Biochemist: The target is 8-oxo-dGTP diphosphatase from an Acidobacteriota bacterium, and the binder is a 76-residue helical minibinder.

Target sequence: MRSAQSALSRLPDARHLPRLPLQPGPRRPNVVNQSAEPKIVTVVAAVLEEHGRICITTRPEGTHLAGYWEFPGGKVEPGEDPTEALIRELREELAVEIEVGPLLHRSNFSYPDRRVELSFYASRPKGVPTPQQGQELRWVKRDELTTLSFPPADKELIRKLANQAK

Starting binder: QQFNYSDESLSALRGLFLLQGEYAEMLDRGEITLEEAIERATEVLEAATSPNKREYYRDLIEMFEDALERQRRRQQ

Backbone model:
């Protein structure tokens, strides 16, 4: 196995990576502030439902993770509340207006330098979602979710949704 | 508090957490390979003591391994 100075150390190290979902340039650890809080990354996603079917997308064919399905969404930006972020993300990704409903599920992931909070909101489309980034889009029934591949972070939500008959 | 990972492992792990677009983009840009992602996730799994964390990284490795197999089939 290569040393810490292998391809990953020349690849985007956290110090040098332009990280789209994360604010760049965290200050060096503040030694005077020995209990500095880890950065919190808030991510929102829509469980967009219409006619008993849920909208999911996957990356374009030919990409590495094509075939792993996702709920549309993204990071909450500074100064933005979760509802605003979700509406913005659905406009950007699917060119659709949405009505944001209640929180369905929240997951927290703790890493040494940050905490990620992922929140899934019930949502309804006000129009026809139309992929804007080349992704594939499907409308699926809840019982179909368990037959599809999702990233591990979605596992608990998938279980919850699949167990709801209606 | 103390971090349980090396600085390079922490960098890789931030790219491997739930921000699915982020690690998918890193893969597609060639900033990491699937082999490297698997290697990094395996290092975290081997160091992890929490059952929930271990389950998460096993599932993540499985996802990357499946993607690698798909990639190899395309290249045949």
């Amino acid at each position: 196995m290569r040393s810490a100075q292998s391809a990953l150390s020349r690849l985007p190290d956290a110090r040098h990576l332009p990280r789209l979902p994360l604010q760049p340039g965290p200050r060096r650890p503040n030694v005077v502030n020995q209990s500095a809080e880890p950065k919190i990354v808030t991510v929102v996603a829509a469980v967009l439902e219409e006619h008993g079917r849920i909208c999911i997308t996957t990356r374009p064919e030919g990409t590495h993770l094509a075939g792993y399905w996702e709920f549309p969404g993204g990071k909450v930006e500074p100064g933005e509340d979760p509802t605003e972020a979700l509406i913005r993300e659905l406009r950007e990704e699917l060119a659709v207006e949405i009505e944001v409903g209640p929180l369905l599920h929240r997951s927290n992931f703790s890493y040494p330098d940050r905490r990620v909070e992922l929140s899934f909101y019930a949502s309804r489309p006000k129009g026809v979602p139309t992929p804007q980034q080349g992704q594939e889009l499907r409308w699926v029934k809840r019982d179909e979710l368990t037959t599809l591949s999702f990233p591990p972070a979605d596992k608990e939500l998938i279980r919850k949704l699949a167990n709801q008959a209606k | 508090q103390q971090f349980n990972y090396s600085d390079e492992s922490l960098s890789a792990l931030r790219g491997l957490f739930l921000l699915q677009g982020e690690y998918a983009e890193m893969l597609d840009r060639g900033e990491i390979t699937l082999e490297e992602a698997i290697e990094r996730a395996t290092e975290v799994l081997e160091a992890a003591t929490s059952p929930n964390k271990r389950e998460y990284y096993r599932d993540l490795i499985e996802m990357f391994e499946d993607a690698l197999e798909r990639q190899r089939r395309r290249q045949q």

What does the site look like?

Structural biologist: It includes a target loop bearing R59, H64, L65 and Y68, strands bearing V43, K75, F109 and Y111, and a mostly helical stretch from P151 to K155. All the structures and outcomes here are computed, not measured.

Biochemist: Each round makes one replacement in the baseline, the best binder so far. Does E22F make it less sticky?

Structural biologist: Yes, it is predicted to be far less sticky. Binder E22, in helix 2, has no steady target contact, yet with phenylalanine the model cannot place the binder reliably. The contacts don't explain why.

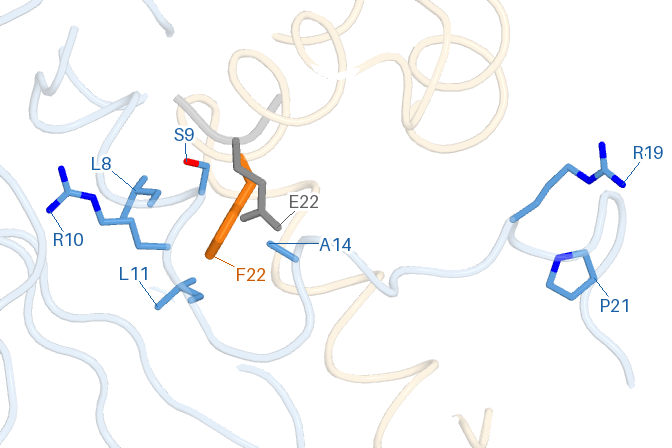
Binder E22F near target R10, L11 and R19, with the old side chain gray, the new one orange and target residues blue. Dashes in these pictures mark polar contacts in a single prediction; some don't hold up in repeat predictions, and the text doesn't count them.

Biochemist: Is M26A worth synthesizing for tighter binding?

Structural biologist: Likely so, since predicted binding improves. Neither side chain at this helix 2 position touches the target steadily, but the pose shifts, so removing bulk may help indirectly. M26A joins the baseline.

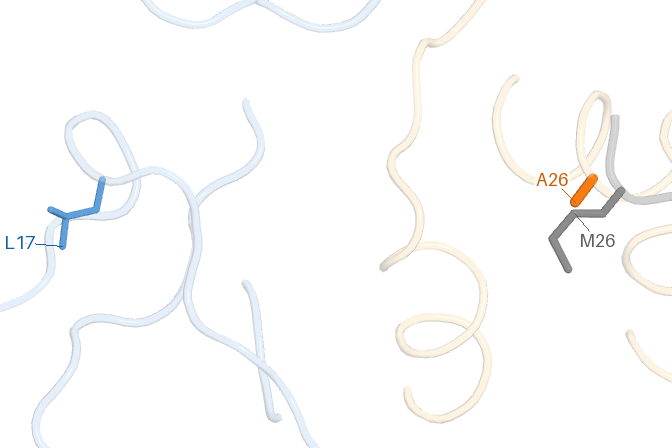
Binder M26A with target L17.

Biochemist: What would you expect from E22F on this baseline?

Structural biologist: Probably weaker binding. E22 now lies against target K75 and forms a salt bridge with it. Phenylalanine cannot pair with that charge and only grazes target V43 and K75 in a shifted pose.

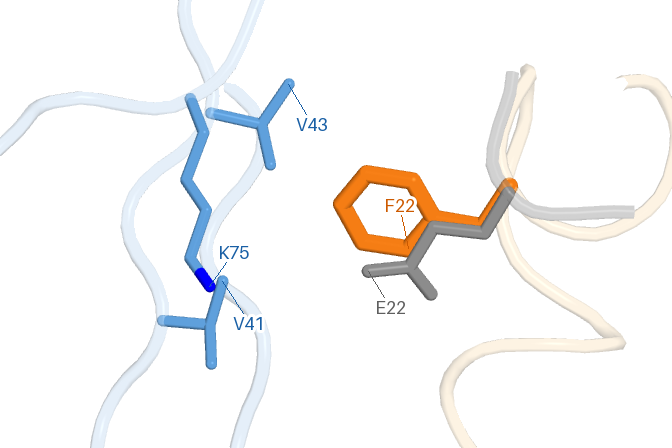
Binder E22F with target V41, V43 and K75.

Biochemist: How would you sort L34I: stronger, weaker or unchanged?

Structural biologist: A much weaker binder, by prediction. Both side chains reach target H64 from helix 3, and binder D28 even gains a salt bridge to target R59 as the pose shifts. Isoleucine branches nearer the backbone and may suit the helix less, but the contacts leave the loss unexplained.

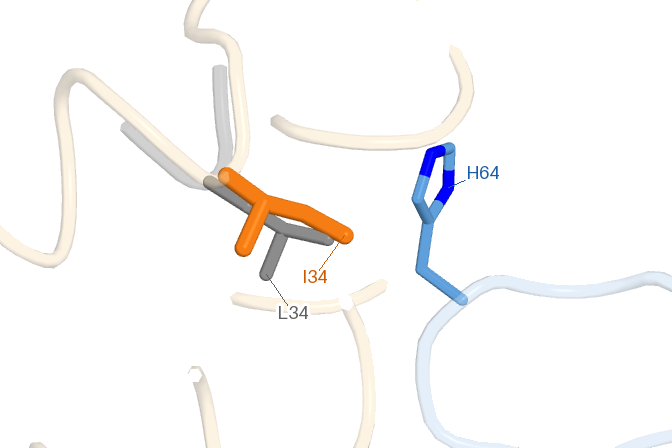
Binder L34I with target H64.

Biochemist: Summarise the consequence of L27N.

Structural biologist: Sharply reduced binding is predicted. L27, in helix 2, rests against target H64 and L65, whereas the asparagine variant has no dependable pose. A polar amide is probably a poor cover for that largely nonpolar patch.

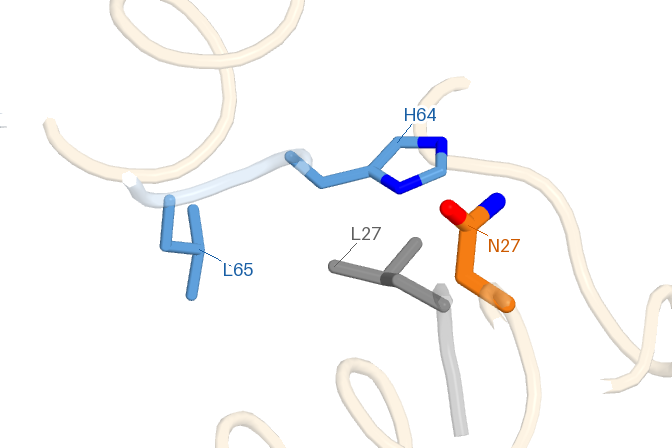
Binder L27N, laid onto the earlier pose, with target H64 and L65.

Biochemist: Does E55S weaken the interaction?

Structural biologist: Yes, in the model it does. E55, in helix 4, forms a salt bridge with target K155. Serine is short and neutral and makes no lasting contact in the shifted pose, suggesting that the charge pair matters.

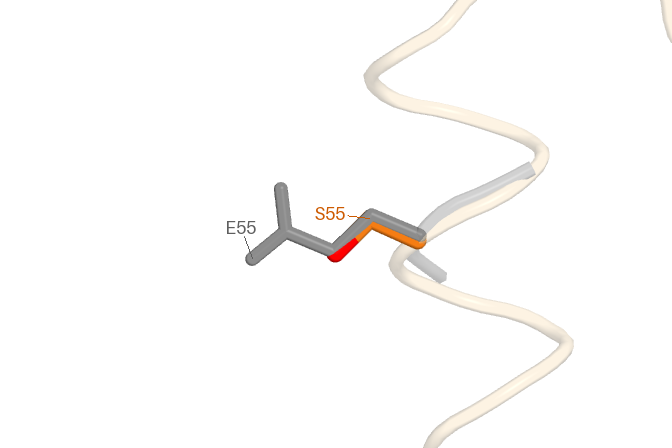
Binder E55S, with the old binder laid onto the new pose and no target residue close enough to draw.

Biochemist: Does L60F cost any stickiness?

Structural biologist: Yes, the binder is predicted to be less sticky. Leucine and phenylalanine both meet target P152 from helix 4, but the pose shifts and binder E55 loses its bridge to target K155. The larger ring may nudge the helix out of place.

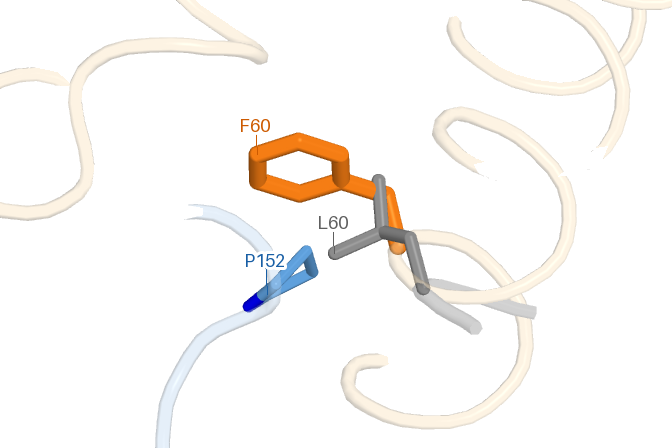
Binder L60F with target P152.

Biochemist: Would Y56W be worth making?

Structural biologist: No, it is expected to bind worse. Y56, also in helix 4, sits against target F109, P152 and A153. Tryptophan keeps F109 and P152 but loses A153 as the binder moves, so the bigger ring seems to fit less well.

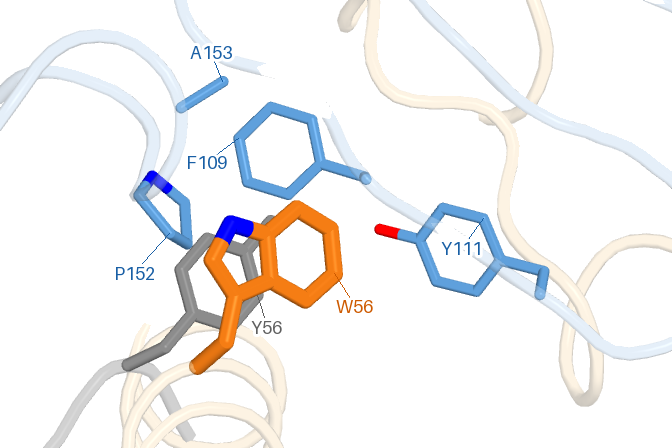
Binder Y56W with target F109, Y111, P152 and A153.

Biochemist: What should A24G do to binding strength?

Structural biologist: It is predicted to weaken it greatly. A24 tucks against target R59 and L65, which glycine hardly reaches. Losing the methyl group probably leaves a gap and loosens helix 2. The shifted pose again pairs binder D28 with target R59, without rescuing the design.

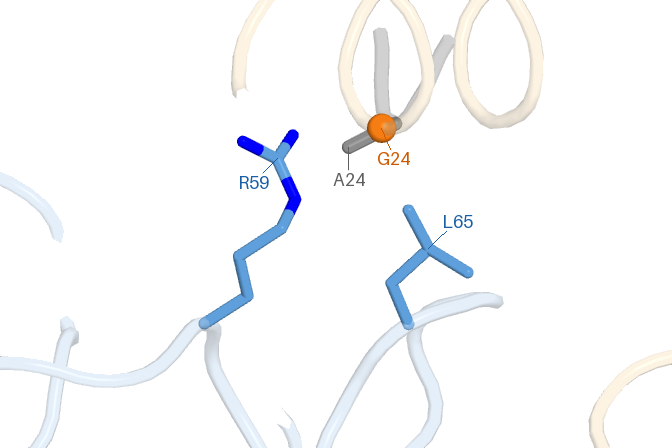
Binder A24G with target R59 and L65.

Biochemist: Which bin does E22P fall into?

Structural biologist: Weaker binder, as modelled. The salt bridge to target K75 goes, and proline lies against target Y111 in a different pose. Like phenylalanine, it lacks the negative charge, and it may also distort the helix.

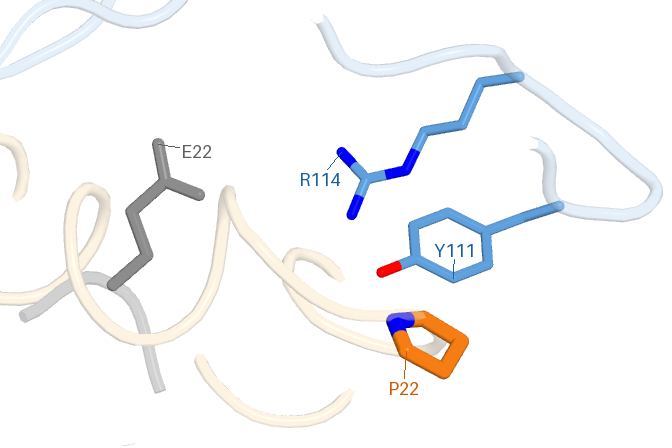
Binder E22P, with the old binder laid onto the new pose, near target Y111 and R114.

Biochemist: And the binding consequence of L60Y?

Structural biologist: Reduced predicted binding. Tyrosine keeps leucine's contact with target P152, but the pose shifts and binder E55 again parts from target K155. Both aromatics do this, which points to ring bulk more than to the hydroxyl.

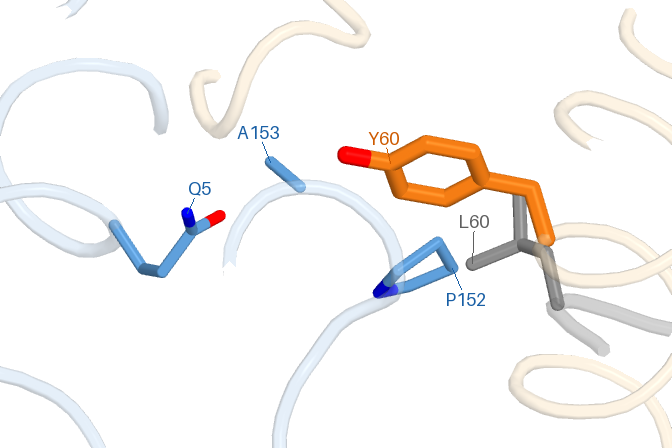
Binder L60Y with target P152 and A153.

Biochemist: Is the interaction weakened by M63W?

Structural biologist: Yes, severely, according to the prediction. M63, in helix 4, nestles among target L65, Y68 and P151. With tryptophan no trustworthy pose emerges, perhaps because a rigid double ring cannot fit where flexible methionine does.

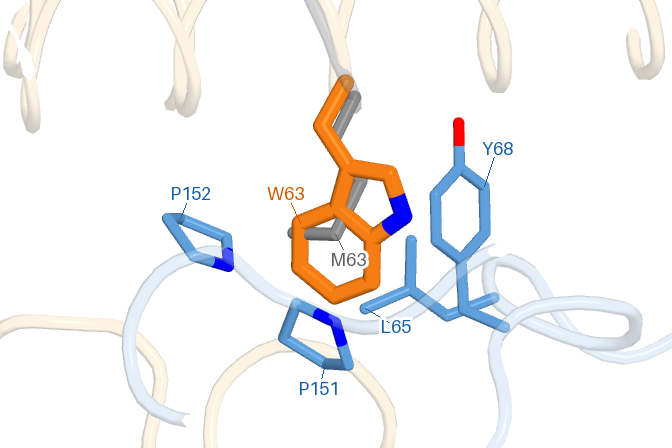
Binder M63W, laid onto the earlier pose, with target L65, Y68, P151 and P152.

Biochemist: With E25D, does the binder become less sticky?

Structural biologist: No, it is predicted to become stickier. E25, in helix 2, only brushes target R59, while aspartate forms a salt bridge with it. The shorter side chain seems to place the same charge better. As the pose shifts, binder D28 also pairs with R59, and binder Y57 hydrogen-bonds to target Y111. E25D joins M26A in the baseline.

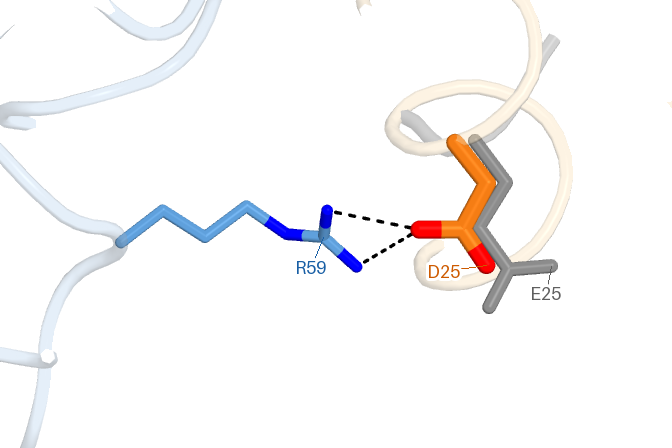
Binder E25D, with the old binder laid onto the new pose, beside target R59.

Biochemist: Is Y23W worth synthesizing?

Structural biologist: No, its predicted binding is worse. Y23, in helix 2, leans on target L65. Tryptophan scarcely meets that leucine and the binder adopts a different pose, suggesting that the larger ring is hard to accommodate.

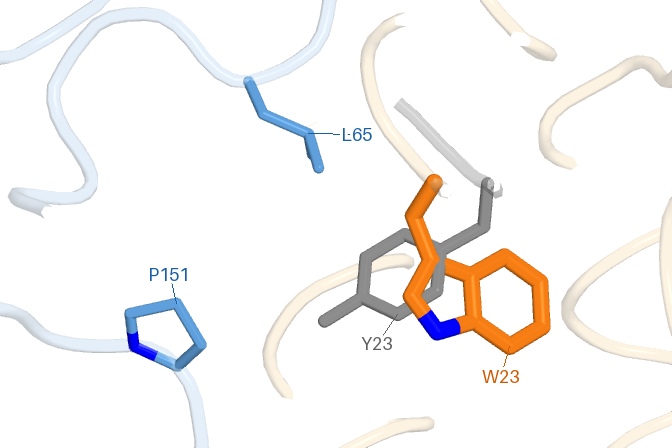
Binder Y23W with target L65 and P151.

Biochemist: What do you expect Q20F to do?

Structural biologist: Probably strengthen binding. Q20, in helix 2, contacts target E70 and P151. Phenylalanine keeps both and adds target L65 and Y68, plausibly filling a hydrophobic recess. In the shifted pose, binder E22 gains packing against target K75 and a salt bridge to target R114. Binder Y57 loses its hydrogen bond to target Y111, and binder M63 its contact with P151. Q20F is carried forward.

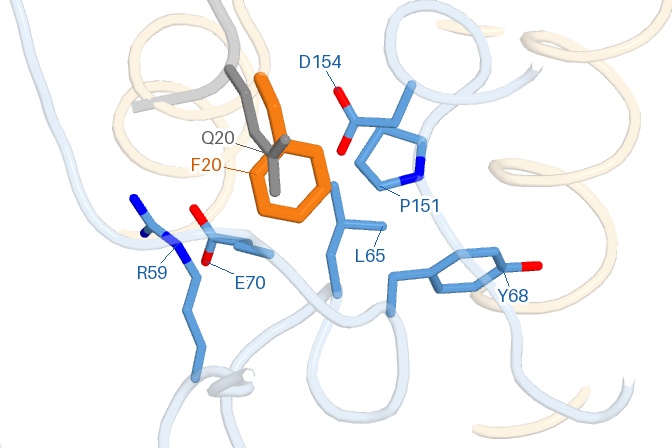
Binder Q20F with target L65, Y68, E70 and P151.

Biochemist: Where does E8Y belong: stronger, weaker or no change?

Structural biologist: Essentially no predicted change. Neither glutamate nor tyrosine at this binder loop position holds a target contact, although the pose shifts. The baseline keeps E8.

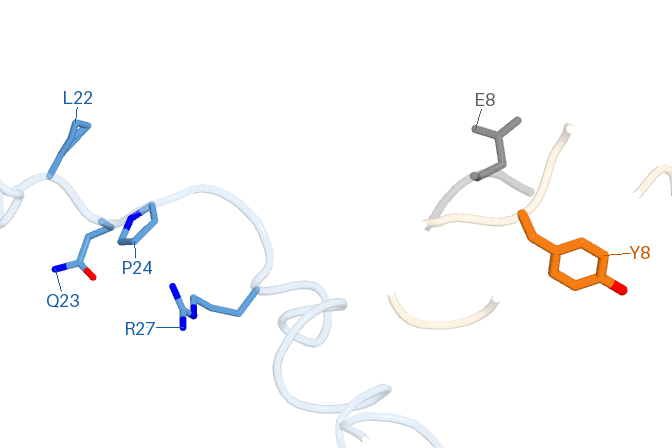
Binder E8Y with target L22, Q23, P24 and R27.

Biochemist: Which design comes out best overall?

Structural biologist: The one combining Q20F, E25D and M26A. It has a confidently modelled interface and is predicted to bind far better than the starting binder.

Final binder: QQFNYSDESLSALRGLFLLFGEYADALDRGEITLEEAIERATEVLEAATSPNKREYYRDLIEMFEDALERQRRRQQ

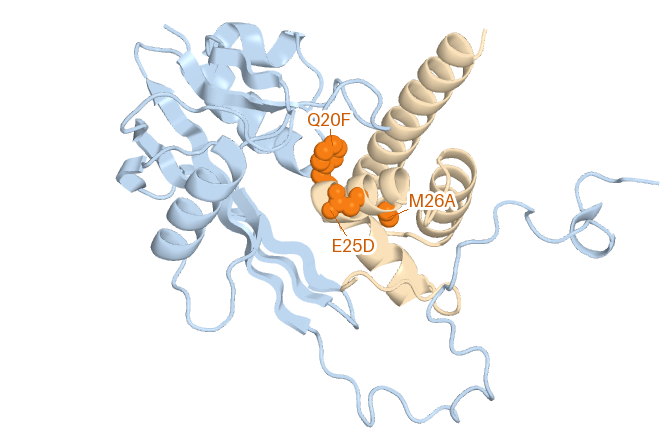
The final complex, with the target pale blue, the binder pale orange and the side chains that differ from the start as orange spheres.

Biochemist: So what does this target want from a binder?

Structural biologist: The predictions favor closely fitted hydrophobic side chains, mainly from helices 2 and 4. Around target H64, L65 and Y68, that means binder F20, Y23, L27, L34 and M63, with the small A24 against target R59. Binder Y56 and L60 cover target P152.

They also favor acidic side chains facing the target's basic ones: binder E22 with K75 and R114, D25 and D28 with R59, and E55 with K155. At binder position 26, which makes no steady contact, alanine is preferred to methionine.

They disfavor removing the charge at binder positions 22 or 55, tryptophan at 23, 56 or 63, phenylalanine or tyrosine at 60, glycine at 24, asparagine at 27 and isoleucine at 34. Among the positions tried, a new aromatic ring improves predicted binding only at 20, where it extends the packing to target L65 and Y68.